Interviewer: What is the target?

Designer: A protein from Nostocales cyanobacteria that contains a type IV restriction endonuclease Mrr domain. The sequence may cover just one domain.

Interviewer: The binder is a nanobody, and both chains are numbered sequentially, without an antibody scheme.

Target: MMLVGQLRQYGFQAKTEVKFNGGYADIYTNWQGNTIIEIKKYLTRKTIYEAFGQLNLYSRGGDYKLVIAGFNPSDPNEQESSLRIASIVEQDGRVQVLFIDANSSY

Starting nanobody: QVQLVESGGGSVQAGGSLRLSCAASGQTSRIKTLGWFRQAPGKEREGVAALIKPFGGTYYADSVKGRFTVSLDNAKNTVYLQMNSLKPEDTALYYCAAQRAVSFSLPGFRGADYWGQGTQVTVSA

Predicted complex (target, then binder):
Amino acid sequence: MMLVGQLRQYGFQAKTEVKFNGGYADIYTNWQGNTIIEIKKYLTRKTIYEAFGQLNLYSRGGDYKLVIAGFNPSDPNEQESSLRIASIVEQDGRVQVLFIDANSSY
Amino acid sequence: QVQLVESGGGSVQAGGSLRLSCAASGQTSRIKTLGWFRQAPGKEREGVAALIKPFGGTYYADSVKGRFTVSLDNAKNTVYLQMNSLKPEDTALYYCAAQRAVSFSLPGFRGADYWGQGTQVTVSA
């Protein structure tokens, strides 16, 4: 996943493997303000829940935007299921789920 | 649950300009990529321009770079395609498309979740 490269290409600062409460976040960036990003290969129900839990631990005691990022699943049924779960976790106003098109070239 | 309605198509002479509009309605907060495609008679539908909402990035087909500009009015949920220095080979049915995923290049047809009905652009020599 080359999300760090794309953020830097758009002029944002981005650091990888940054220590936070309970572990290391995949990306810390100034995109949208103080933002913590957790990356999964594919966004499924399971991986979205895992990332949501990780980000809640990392952000405890701070004021951060939280992003869950990963490839869109190839199976249309899983894709729709994942979008449904993403909508639920995004009800937390700090959280954004960012599906990435796996057919995008980097 | 997203509707896309294009407008602004028409006929112009080569060298002229047109601005296409695409109004989005419905659950637009889930849309991450907005783009324009075109299809000339007997040809495959091709990507023209795309705007990536979360990052503000834009991408263009080589054939339109420097002549076309894609932009977004968030308040109106409307994406525009400003087409300058039009050529006869730009003649096509232009479609607005939307994706619930981010693309870091021009998206292919497989990536679009929603399509408009299209607006005709005709450029005469």

Where is the site?

Designer: It centres on the target's Q96–I100 strand and the following D101, flanked by a helix bearing Q6 and Y10 and another bearing E80 and L83. The nanobody's CDR3 runs along the strand, CDR2 meets Y10, W31 and L98, and CDR1 reaches L83. All structures and outcomes here are computed predictions about the interface, not measurements.

Interviewer: What does Q99M do in CDR3?

Designer: It ranks better and becomes the current lead. Glutamine's hydrogen bond to target D101 gives way to methionine resting against that residue. CDR2 shifts too: binder I52 meets target Y10 as F55 and Y59 leave it. The contacts offer no clear reason for the gain.

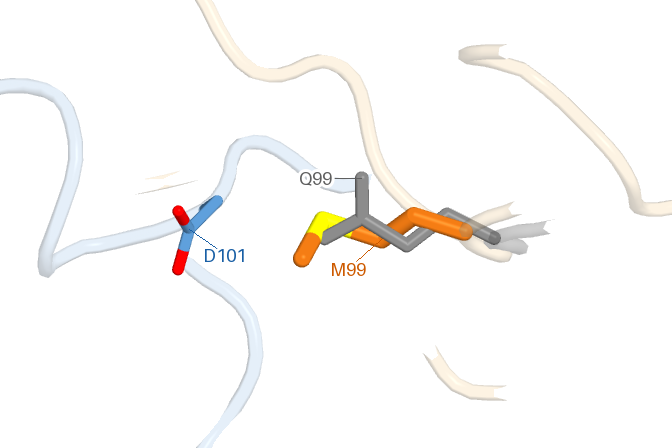
Q99M beside target D101, with the old side chain gray, the new one orange and target residues blue. The close-ups each come from a single predicted structure, whose polar contacts are dashed; the text counts only contacts that most of the models share.

Interviewer: And A101M, in the same loop?

Designer: Predicted binding is weaker. Alanine nestles against target F99, I100 and D101, while methionine reaches N72 but loses I100. The longer side chain probably fits poorly so close to the strand.

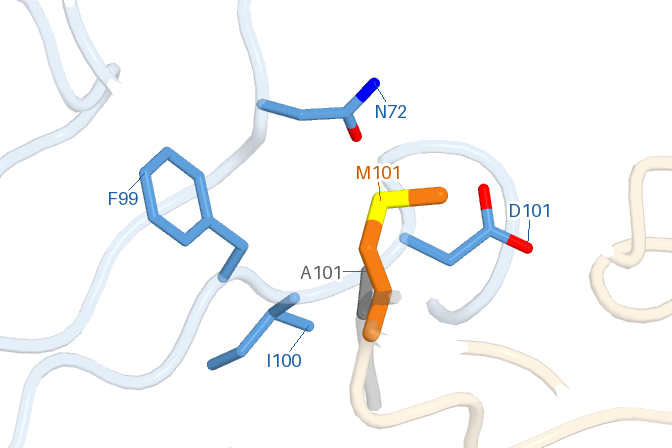
A101M with target N72, F99, I100 and D101.

Interviewer: How does S103H fare?

Designer: It ranks worse. This CDR3 serine hydrogen-bonds to target D101, whereas histidine only leans on it, and binder M99 loses its contact there. The ring may be too bulky for the spot.

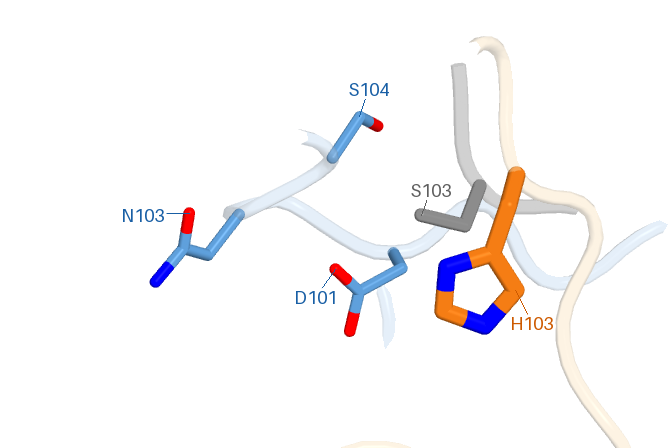
S103H with target D101, N103 and S104.

Interviewer: What about I52S in CDR2?

Designer: The ranking is about level, so the current lead stays. Isoleucine touches target Y10, and serine makes no lasting contact. Binder F55 moves onto Y10, perhaps compensating, though it and P54 leave target L98.

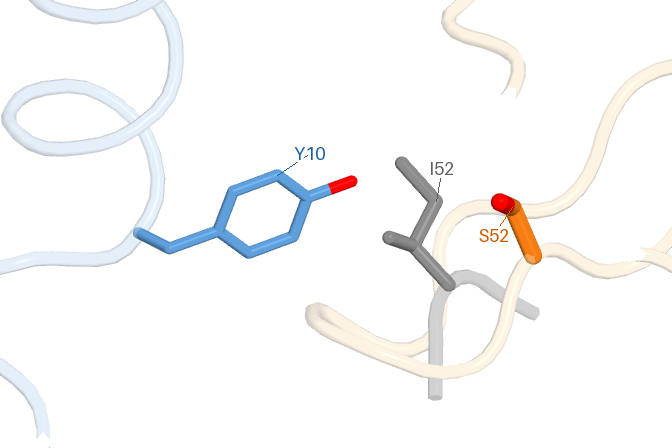
I52S beside target Y10.

Interviewer: What happens with F55G+T58H+F104R?

Designer: It ranks far worse, and the nanobody cannot be placed reliably. In the current lead, F55 in CDR2 contacts target L3, L7, W31 and L98, F104 in CDR3 contacts Q6 and I100, and T58 only grazes Y10. Removing both aromatic rings plausibly costs hydrophobic burial, but no edit can be singled out.

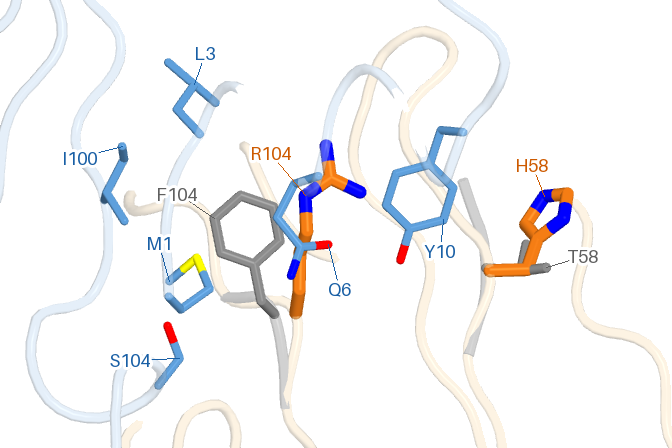
F104R and T58H, laid onto the earlier design's pose, with target M1, L3, Q6, Y10, I100 and S104.

Interviewer: And G57V in CDR2?

Designer: The predicted effect is positive, making this the current lead. Glycine hardly reaches target Y10, while valine sits against it. Binder F55 also returns to Y10 as I52 leaves. Having a side chain here to cover the tyrosine probably helps.

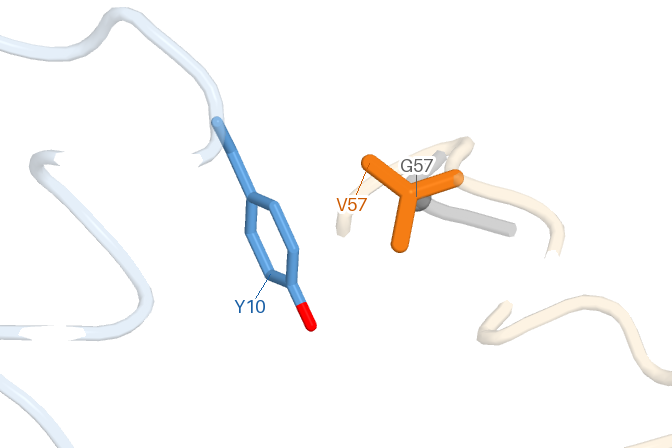
G57V beside target Y10.

Interviewer: What comes of R30W+S105N+P107K?

Designer: Predicted binding is stronger, and all three edits carry forward. In CDR1, arginine's salt bridge to target E90 is replaced by tryptophan lying along E80, L83 and R84 and hydrogen-bonding to S87. In CDR3, serine only brushes target S104, whereas asparagine rests on it and hydrogen-bonds to its backbone. Position 107 has no consistent contact either way. Binder R100 also gains a hydrogen bond to target Q79. This trial cannot divide the credit.

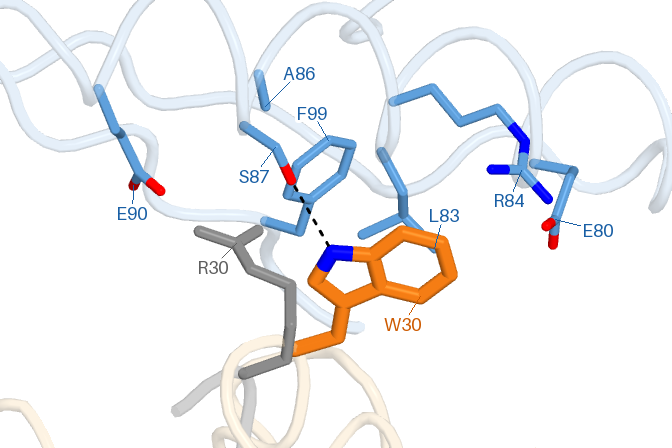
R30W with target E80, L83, R84, A86, S87, E90 and F99.

Interviewer: Then what does W30P do?

Designer: The predicted effect is neutral, and tryptophan stays. Proline gives up the contacts along the helix, only skimming target L83, and binder R100 loses its bond to Q79. Those interactions apparently add little, however extensive they look.

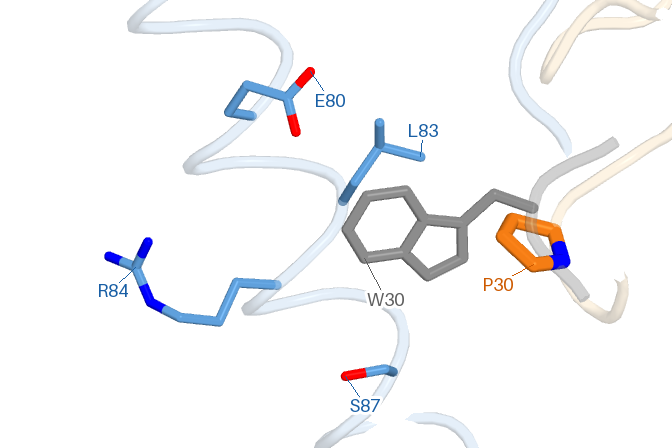
W30P with target E80, L83, R84 and S87.

Interviewer: How about S103R?

Designer: Predicted binding is much weaker. Arginine replaces serine's hydrogen bond to target D101 with a salt bridge and also bonds to the backbone of target N103. But binder F104 loses target I100, and binder N105 loses target S104. As with histidine, bulk seems to unsettle the neighbours, here outweighing a favorable charge pair.

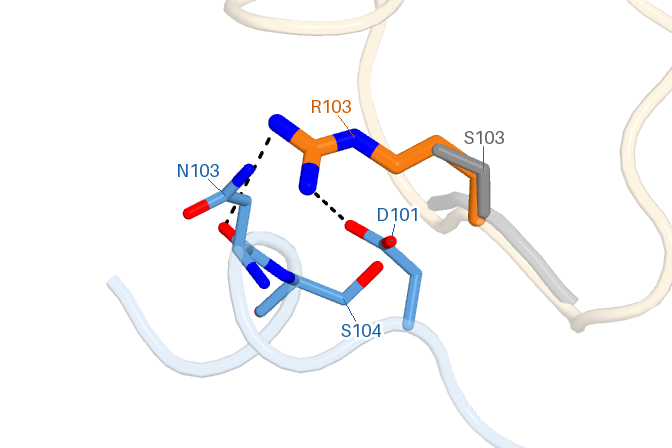
S103R with target D101, N103 and S104.

Interviewer: And W30N?

Designer: It ranks about the same, leaving the current lead in place. Of tryptophan's partners, asparagine keeps only target L83, and the bond from binder R100 to Q79 goes again. With proline also tolerated, the earlier gain may come from the CDR3 edits or from removing arginine.

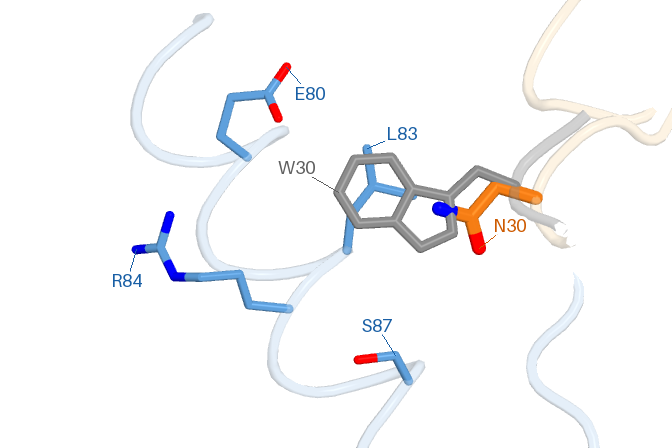
W30N with target E80, L83, R84 and S87.

Interviewer: What is the result of P54E+F55L+N105L?

Designer: The predicted effect is strongly negative, with no trustworthy binding pose. In the current lead, P54 touches target L98, F55 sits among L7, Y10, W31 and L98, and N105 bonds to target S104. The edits put a charge beside a hydrophobic patch, shrink the side chain covering it and remove a hydrogen-bonding amide. Any of these could be responsible.

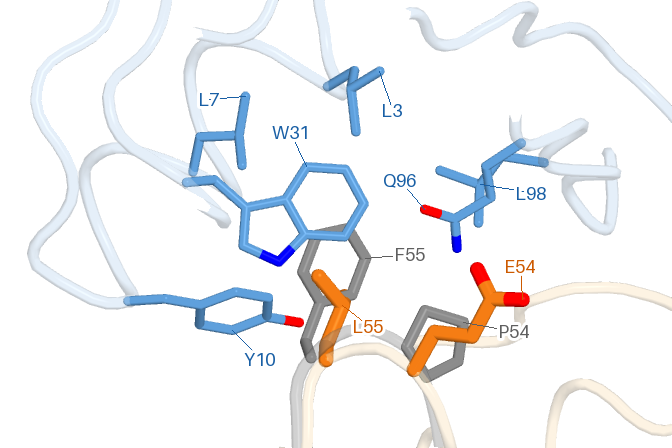
F55L and P54E, laid onto the earlier design's pose, with target L3, L7, Y10, W31, Q96 and L98.

Interviewer: What about V102I in CDR3?

Designer: Predicted binding is essentially unchanged, so valine stays. Both residues touch target L98 and pair backbone to backbone with F99 and D101. Isoleucine adds target I100, while binder F55 loses L98 and binder S103 loses D101. The preserved backbone pairing may be what counts most.

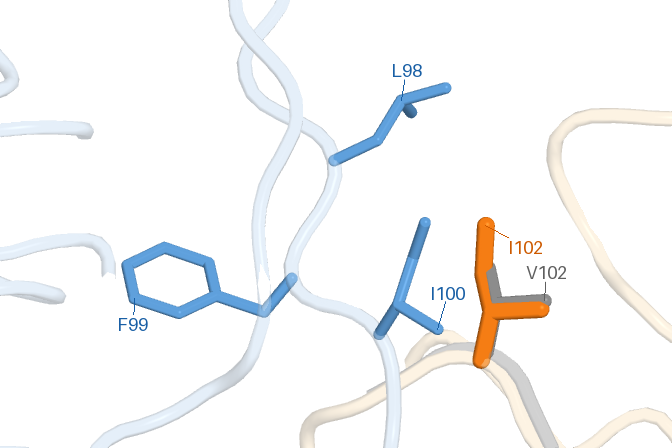
V102I with target L98, F99 and I100.

Interviewer: And W30T+K32A+M99R?

Designer: That ranks worse. Threonine loses tryptophan's helix contacts, alanine loses lysine's faint contact with target V97, and arginine adds a salt bridge where methionine simply touches target D101. Binder R100 also loses its bond to Q79. Position 30 tolerates other edits, so suspicion leans toward K32A or M99R, though none of the three is isolated.

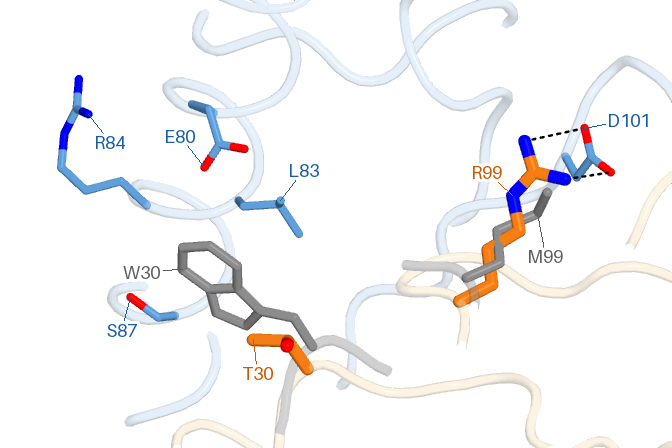
W30T and M99R with target E80, L83, R84, S87 and D101.

Interviewer: How does V57E compare?

Designer: It ranks about even, and valine is kept. Glutamate lies against target Y10 as valine does, presumably through its carbon stem. Reaching the ring seems to matter more than being hydrophobic.

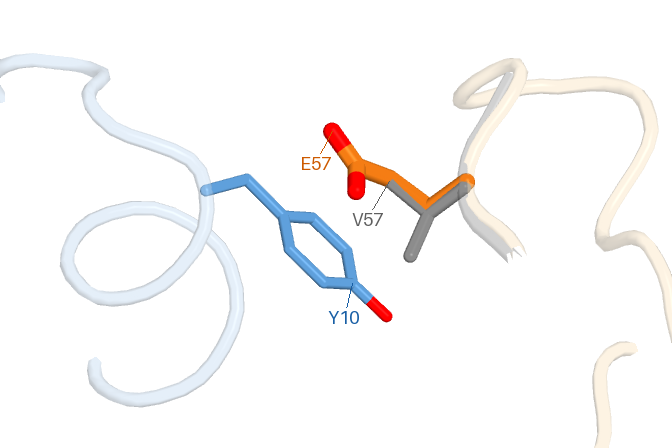
V57E beside target Y10.

Interviewer: What does A101P do?

Designer: The predicted effect is negative. Proline keeps alanine's contacts with target N72, F99, I100 and D101. Binder W30 loses E80, R84 and S87, but such losses are harmless in other trials, so the contacts don't explain this. Proline's rigid ring may strain the backbone beside the strand.

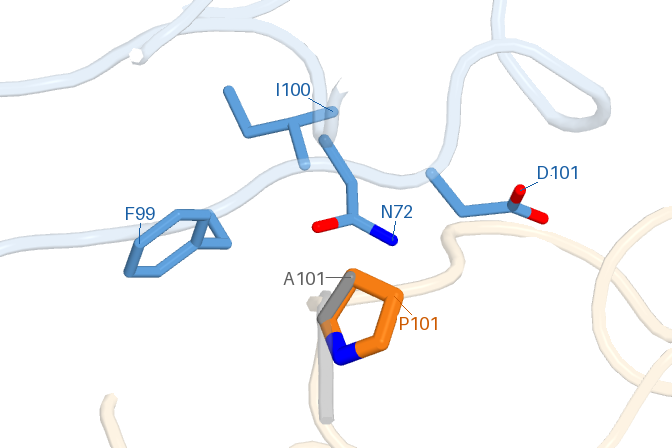
A101P with target N72, F99, I100 and D101.

Interviewer: And F104E?

Designer: It ranks far worse. Phenylalanine lies among target M2, Q6, Y10 and I100. Glutamate keeps the backbone bond to target S104 and hydrogen-bonds to Q6, but abandons the rest, and binder S103 loses target D101. A charged group is probably a poor substitute for a ring in this largely nonpolar spot.

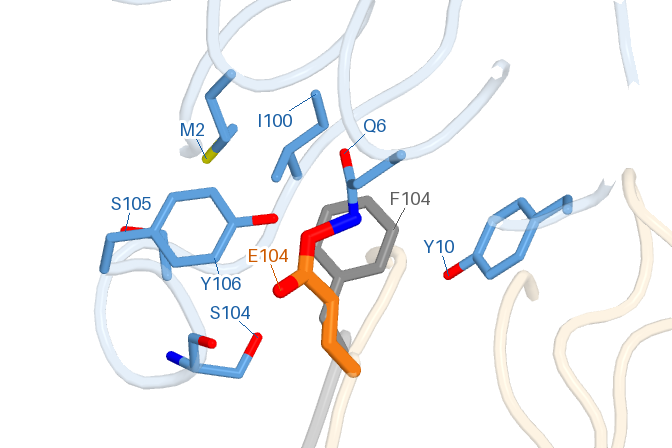
F104E with target M2, Q6, Y10, I100, S104, S105 and Y106.

Interviewer: Which design is best overall?

Designer: The one with R30W+G57V+Q99M+S105N+P107K. It ranks far better than the start, and its interface is predicted with confidence.

Final nanobody: QVQLVESGGGSVQAGGSLRLSCAASGQTSWIKTLGWFRQAPGKEREGVAALIKPFGVTYYADSVKGRFTVSLDNAKNTVYLQMNSLKPEDTALYYCAAMRAVSFNLKGFRGADYWGQGTQVTVSA

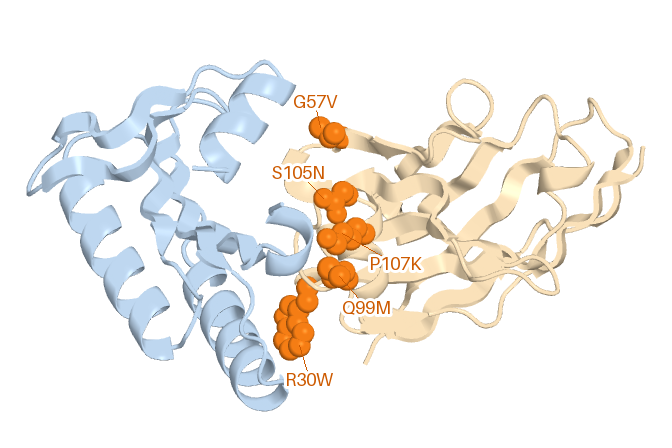
The whole final complex, with the target pale blue, the binder pale orange and side chains that differ from the start as orange spheres.

Interviewer: So what does this target want from a binder?

Designer: The predictions favor a CDR3 that pairs its backbone with target F99 and D101, using valine or isoleucine at binder position 102, flanked by small residues: alanine at 101 and serine at 103. They favor phenylalanine at 104, against target I100 and the Q6 helix, and methionine over glutamine at 99. In CDR2, they favor a side chain at 57 that reaches target Y10. Binder F55, on the hydrophobic patch around target W31, and binder N105, bonded to target S104, look worth keeping, though neither is edited alone. Binder positions 30 and 52 appear permissive.

The edits to avoid, by these predictions, are methionine or proline at binder position 101, bulk at 103 and a charge in place of F104. Target D101 may look like an invitation for arginine, but both variants that add that salt bridge rank worse.